The target was a DUF473 domain-containing protein from the TACK group.

Target sequence: MRMEEYKIAVVISSGRAVISLLRYLSPLTSERIAMSLPLEGIVVNAGNAIYISLDIEGTLEGVTNQLKAGEVGMNVERKMMIIALRNIKLDFRATRLGIVREGLEVISAAKTGEKARIERI

Starting minibinder: MRLRLLNSKGGRRVLAALFRFRDERGRRVYLHILAKREGDRVRATFNLFIFENGELVEIKSLRVTISPEEFARIVRELRARE

A model of the two together, with the target as the first chain:
């Protein structure tokens, strides 16, 4: 197997979170994200999840309508990365991307409207 | 309200904006805009996040391709209403 995962950082004013994009969940989307970094996005903190705009043409794969705390998904049509802070049910189909390895507490404090920088590690 | 130019590979071609409103029912609403200029058109994604009692209850989305002039007018109108 080539790469099993890509490690990325989501950097906000208060620190950073580390996310593993897992190829077995989303081989096309995780690779496209990794190859397009660095990117910047705008945060919406919904309380149960962090949404970050993501200017990437993703693919609907590894489909789910729910995420467990610490799991990361993408709303492909709306171009939003989703970081679950709690177990959530989604009103849409999402591509599973991976999991937060570090800094879930940090990203949970992100403020709506602030810029997030997304980088490959 | 914040208007931000976001870097993408190859230069500054992406505009992101976040506007904050209350709707007719008094609910907190965030309008997220991600827009990219492609030639003489702007491709824009509008995501409306609707909150009730501090909880996200709905996301409405609109994706459009419009002229840069129309896009600029929409943004000016949104800024005037915020």
């Amino acid at each position: 197997m080539r790469m099993e995962e890509y490690k990325i950082a989501v950097v906000i004013s208060s620190g950073r979170a580390v996310i593993s994009l897992l190829r077995y969940l989303s081989p096309l989307t995780s690779e496209r994200i990794a190859m397009s970094l660095p990117l910047e996005g705008i945060v919406v903190n919904a309380g149960n999840a962090i949404y970050i705009s993501l200017d990437i043409e993703g693919t609907l794969e590894g489909v789910t309508n729910q995420l467990k705390a610490g799991e990361v998904g993408m709303n492909v049509e709306r171009k939003m990365m989703i970081i679950a802070l709690r177990n959530i049910k989604l009103d849409f189909r999402a591509t599973r991307l991976g999991i937060v390895r570090e800094g879930l507490e940090v990203i949970s404090a992100a403020k709506t409207g602030e810029k997030a920088r997304i980088e490959r590690i | 309200m914040r208007l931000r130019l976001l870097n993408s590979k190859g230069g500054r071609r992406v505009l992101a904006a976040l506007f904050r409103f209350r709707d007719e029912r008094g609910r907190r609403v965030y309008l997220h805009i991600l827009a990219k200029r492609e030639g003489d058109r702007v491709r824009a994604t509008f995501n409306l996040f609707i909150f009730e009692n501090g909880e996200l209850v709905e996301i409405k989305s609109l994706r459009v391709t419009i002229s840069p002039e129309e896009f600029a007018r929409i943004v000016r109108e949104l800024r005037a209403r915020e």

All structures and changes in binding described here came from computation, not from measurement.

The first variant, R43E/F49I, was predicted to bind far worse than the starting design. On the binder's fourth strand, F49 had rested against target V44, Y51 and M80, while R43 only grazed target E57. The variant could not be placed reliably on the target. Isoleucine may have covered the hydrophobic patch poorly, or the new glutamate may have been repelled by E57. The starting design remained the incumbent, the best so far.

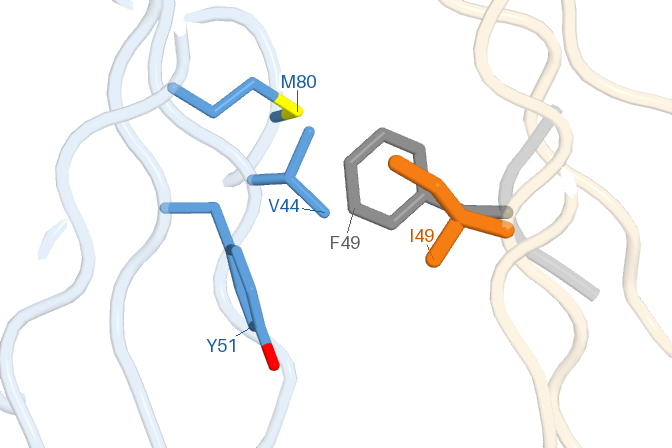
F49I beside target V44, Y51 and M80, with the old side chain in gray, the new one in orange and target residues in blue. These views use one predicted model apiece and draw its polar contacts as dashes; the text goes by what most predictions agree on, which may be fewer bonds.

L6V left predicted affinity about the same. On the binder's first strand, leucine had touched target E40, G41, I42 and K115, whereas the shorter valine reached only E40. The leucine's extra reach apparently counted for little here, and the substitution was not kept.

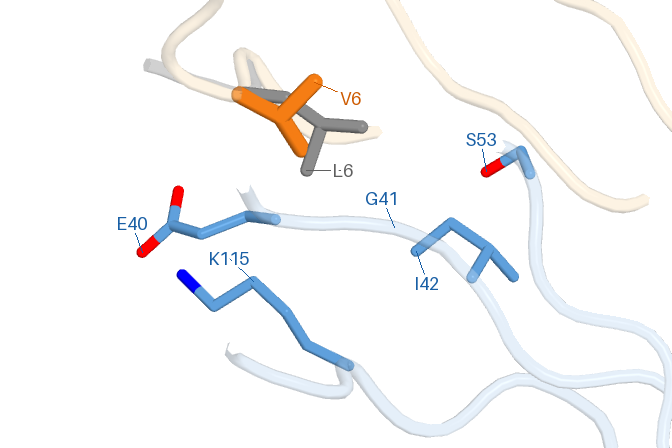
L6V with target E40, G41, I42, S53 and K115.

With A17G/K36S, predicted affinity was higher. Binder position 17, on the second strand, went from no lasting contact to brushing target I42. On the third strand, serine gave up K36's salt bridge to target D55, but binder R12 formed one instead. Binder L18 also reached target G113, and binder R20 hydrogen-bonded to the backbone of target T112. These new contacts may have outweighed the losses, though neither substitution could be credited alone. The pair became the incumbent.

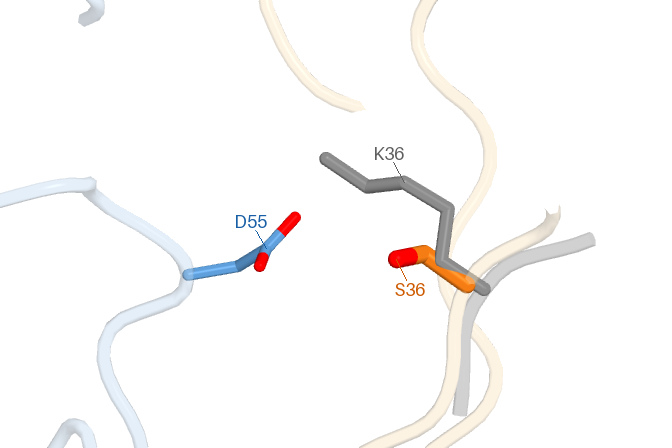
K36S near target D55.

L34N/I59V/R63D was predicted to weaken binding greatly and was discarded. Binder L34, on the third strand, had lain against target S53, D55 and K79, and the polar asparagine scarcely met that surface. On the fifth strand, valine at 59 still held target R78 but lost target Y51. Aspartate at 63 removed a positive charge near target K79 without finding a partner. Lost packing at 34 or 59 plausibly outweighed any electrostatic relief.

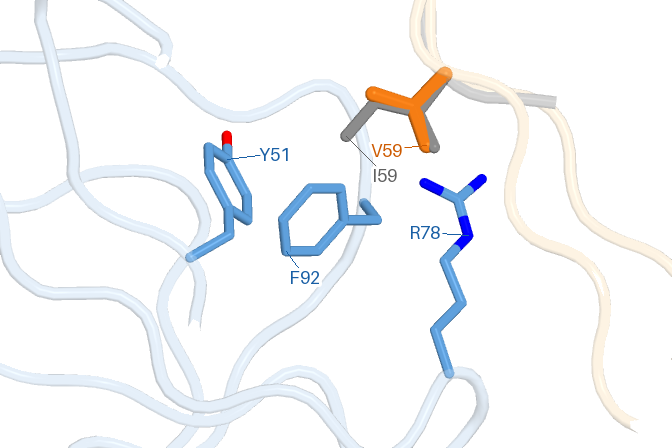
I59V with target Y51, R78 and F92.

Predicted affinity was much lower for F49M/F51Y, so the incumbent stood. Both phenylalanines belonged to the binder's fourth strand, with F49 covering target V44, Y51 and M80, and F51 lying on target A46. No dependable bound arrangement emerged. Either a flexible methionine or an added hydroxyl could have disturbed this nonpolar contact.

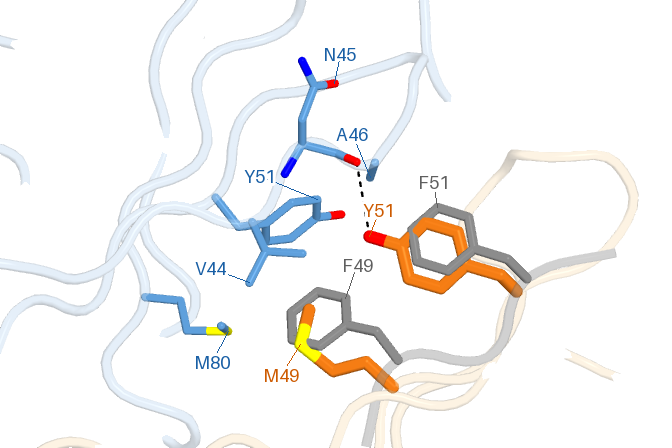
F49M/F51Y with target V44, N45, A46, Y51 and M80.

K9E/L56Y/R63M was predicted to bind far worse and was dropped. Binder K9, on the first strand, had touched target S36 and L37. Binder L56, on the fifth, had sat against target A46 and Y51, and binder R63 had been near target K79. The modelled complex was too uncertain to interpret. A charge reversal near the target's acidic residues and a bulky ring in place of leucine were both possible causes.

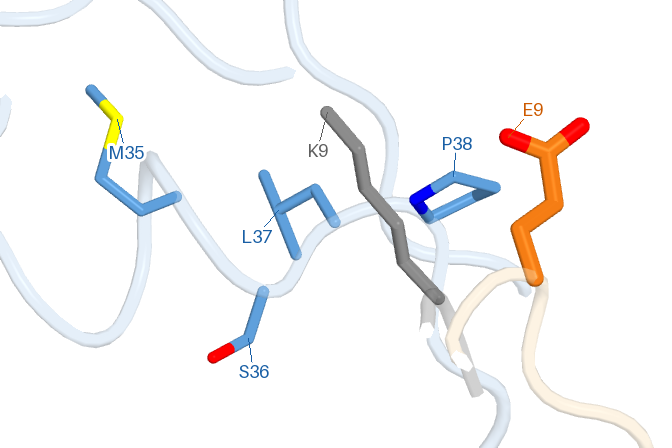
K9E with target M35, S36, L37 and P38.

L6W/N47H sharply lowered predicted affinity and was not retained. Binder L6 had contacted target E40, while N47, on the binder's fourth strand, had hydrogen-bonded to the backbone of target R78 and leaned on R78 and M80. The variant had no trustworthy docked position. Tryptophan may have been too large, or histidine may have lacked the geometry for the amide's hydrogen bond.

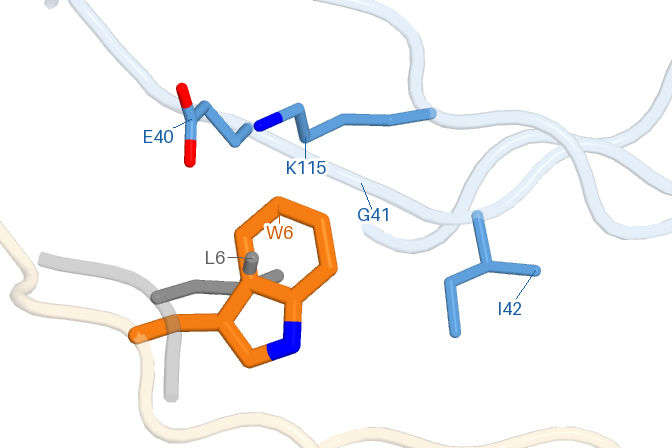
L6W with target E40, G41, I42 and K115.

F51Y alone was predicted to weaken binding severely, leaving the incumbent in place. The binder's tyrosine hydrogen-bonded to the backbone of target N45, but the ring's packing on target A46 disappeared, as did binder N47's contact with target M80. A new hydrogen bond need not repay lost nonpolar contact, since both partners must first shed water. This substitution could by itself have explained the F49M/F51Y result, which left the effect of F49M unknown.

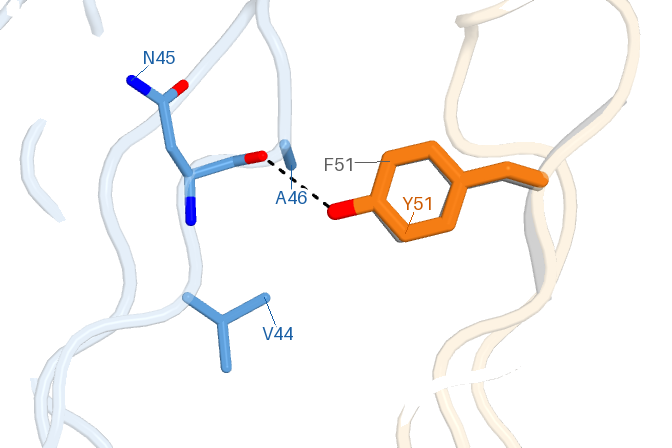
F51Y with target V44, N45 and A46.

For L34R, predicted affinity was far lower, and the variant was set aside. Arginine formed a salt bridge with target D55 but gave up the leucine's packing on S53, D55 and K79. Further away, binder R20 and H32 lost their hydrogen bonds to the target backbone. Together with the earlier variant containing L34N, this suggested that position 34 needed a nonpolar side chain, even among charged neighbors.

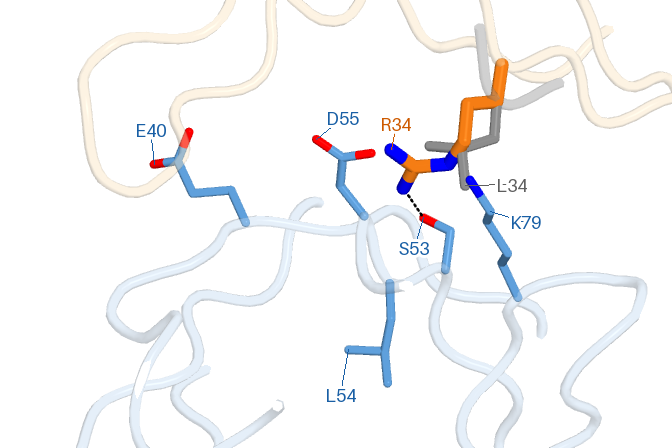
L34R with target E40, S53, L54, D55 and K79.

H32T was predicted to strengthen binding greatly. On the binder's third strand, histidine had packed against target I42 and S53 and hydrogen-bonded to the I42 backbone. Threonine instead hydrogen-bonded to S53, while binder A16 and L18 closed onto target I42 and binder L34 reached target L54. The smaller side chain probably let its neighbors settle closer, and threonine's branched shape also suits a strand. This variant became the incumbent.

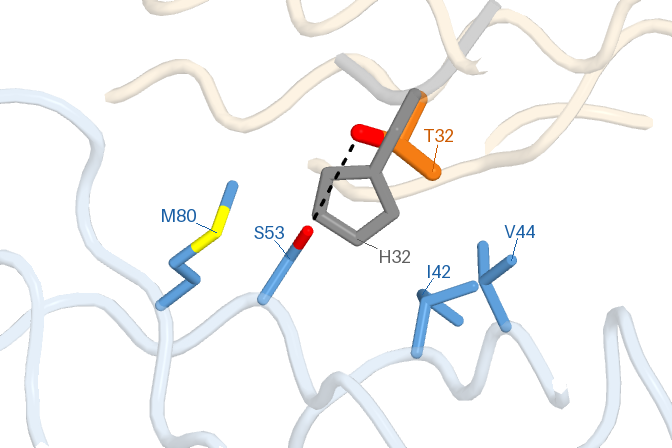
H32T with target I42, V44, S53 and M80.

S61T made no appreciable difference to predicted affinity. On the binder's fifth strand, threonine still packed against target R78 but lacked the serine's hydrogen bond to it. The backbone of binder I59 gained a bond to R78, perhaps in compensation. The incumbent was unchanged.

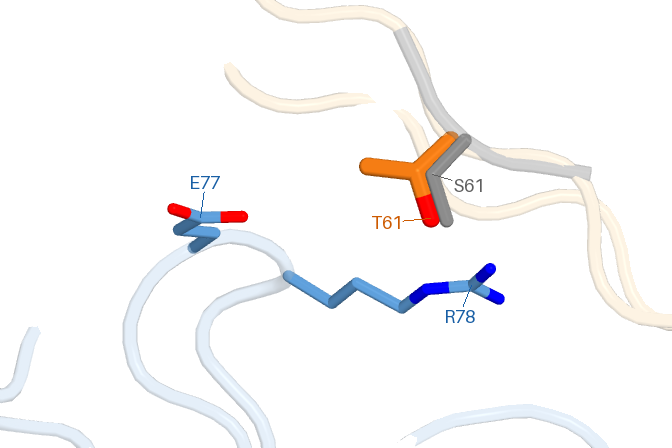
S61T beside target E77 and R78.

S36K, which restored the original lysine, was predicted to bind about as well as the incumbent and was not adopted. The binder's serine had hardly reached target D55, whereas lysine lay against it and formed a salt bridge. Exposed ion pairs compete with water, which may explain why this one brought no clear benefit.

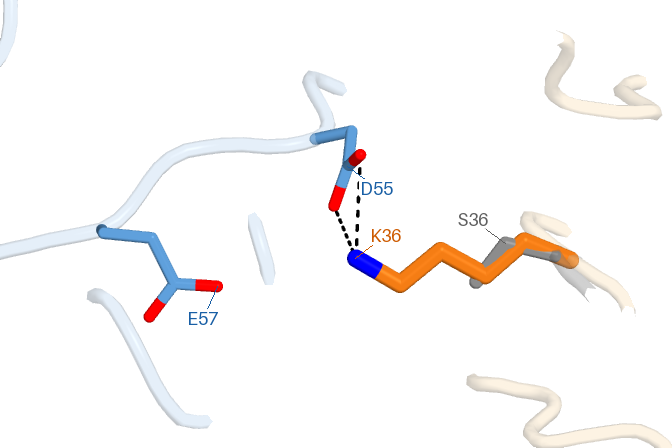
S36K with target D55 and E57.

S8G/K9P/R73E was predicted to weaken binding and was passed over. On the binder's first strand, position 8 only skimmed target P38 and L39 before and after, while proline at 9 replaced the lysine's faint contacts with packing on target L39 and D55. Position 73, in the binder's helix, stayed clear of the target. Binder N7 gained a backbone pairing with target E40, and binder L6 reached target I42. However, binder R12 lost its salt bridge to target D55, and binder L34 left target K79. The rigid proline may have distorted this edge, but its effect was not isolated.

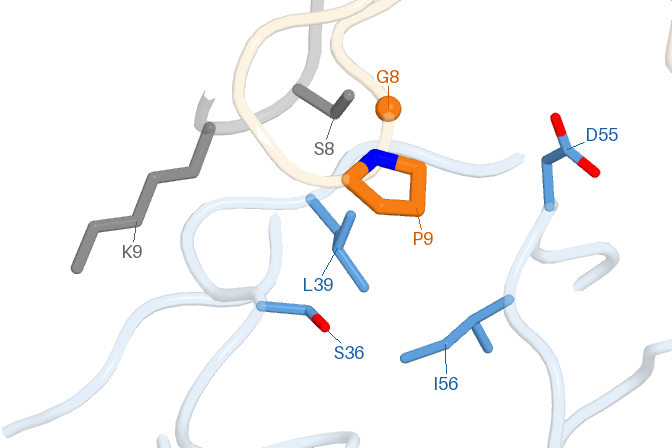
S8G/K9P with target S36, L39, D55 and I56, with the old binder overlaid on the new pose.

With S36K/S61T, predicted affinity was essentially unchanged. Binder K36 again paired with target D55, and this time binder T61 both packed against target R78 and hydrogen-bonded to it. Two individually neutral substitutions stayed neutral together, and the incumbent held.

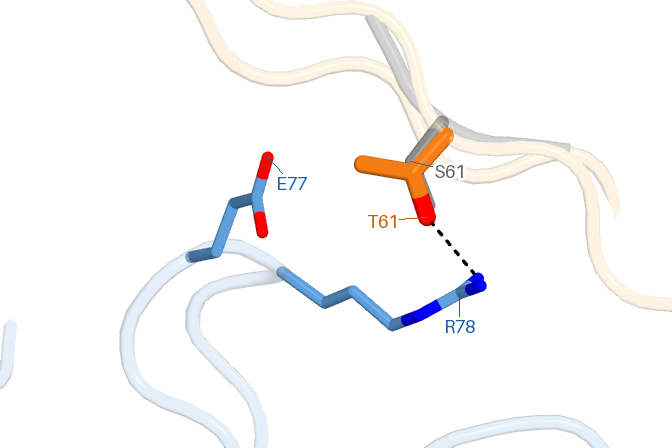
S61T, from the S36K/S61T variant, with target E77 and R78.

S8G/S36K/S61T was predicted to bind better and became the incumbent. Because the other two substitutions had been neutral as a pair, S8G made the difference in this background. The glycine itself barely met the target, but binder N7 paired its backbone with target E40 and binder L6 packed on target I42. Glycine's flexibility probably helped the first strand align. The same contacts had appeared with S8G/K9P/R73E, so they did not guarantee a gain. In both variants binder R12 let go of target D55, but here binder K36 supplied a salt bridge, which may have mattered.

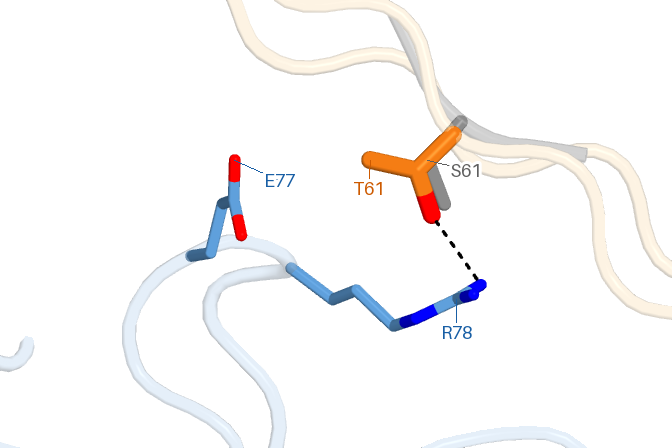
S61T, from the S8G/S36K/S61T variant, with target E77 and R78.

Y30E/R63F had no clear effect on predicted binding and was not carried forward. Glutamate at 30, on the binder's third strand, touched target T112 as tyrosine had. Phenylalanine at 63 lay against target E77 as arginine had. Both positions seemed tolerant of very different chemistry, although opposing effects could have cancelled.

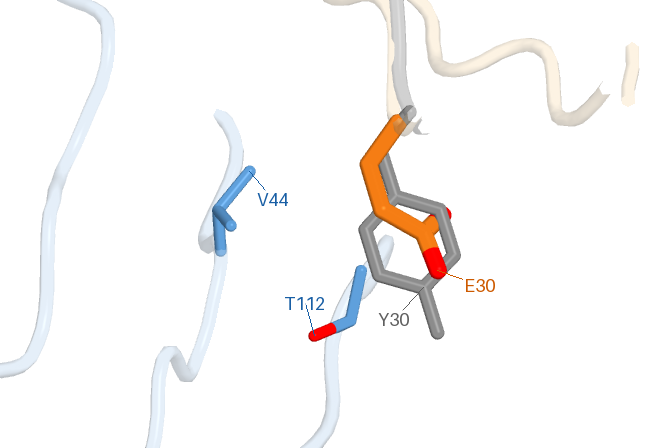
Y30E with target V44 and T112.

The best design overall carried S8G, A17G, H32T and S61T, with position 36 returned to lysine. It was predicted to bind far better than the starting design, and its interface was modelled with confidence.

Final minibinder: MRLRLLNGKGGRRVLAGLFRFRDERGRRVYLTILAKREGDRVRATFNLFIFENGELVEIKTLRVTISPEEFARIVRELRARE

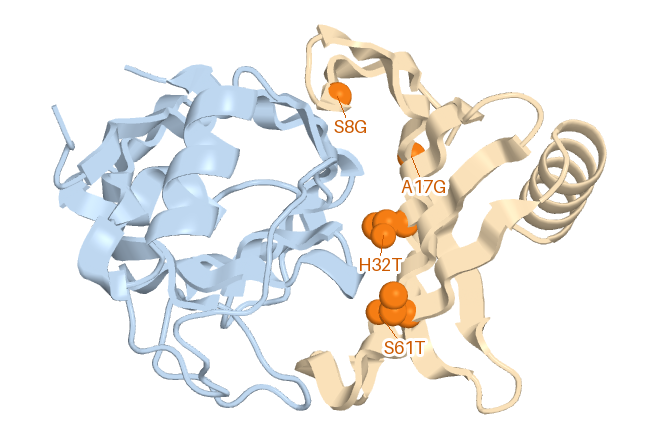
The whole final complex, with the target in pale blue, the binder in pale orange and side chains that differ from the start as orange spheres.

Taken together, the predictions favored nonpolar cover for target V44, A46 and Y51, supplied by binder F49, F51, L56 and I59. The case for phenylalanine at 51 was the clearest, since the other positions were changed only in combinations. They also favored leucine at binder position 34 against target L54, D55 and K79, and a small threonine at 32 that bonded to target S53 and left room for binder L18 on target I42.

Around these contacts, the predictions favored glycine at binder position 8, alongside K36 and T61, with binder N7 paired to the backbone of target E40. Binder N47 and T61 provided hydrogen bonds to target R78, and binder R4 and R20 to the backbone of target G113 and T112. Binder positions 30, 36, 61 and 63 appeared more forgiving, and position 6 accepted valine. The main thing to avoid was trading nonpolar packing for a polar interaction: tyrosine at 51 and arginine at 34 each formed a new bond, and each was predicted to bind far worse.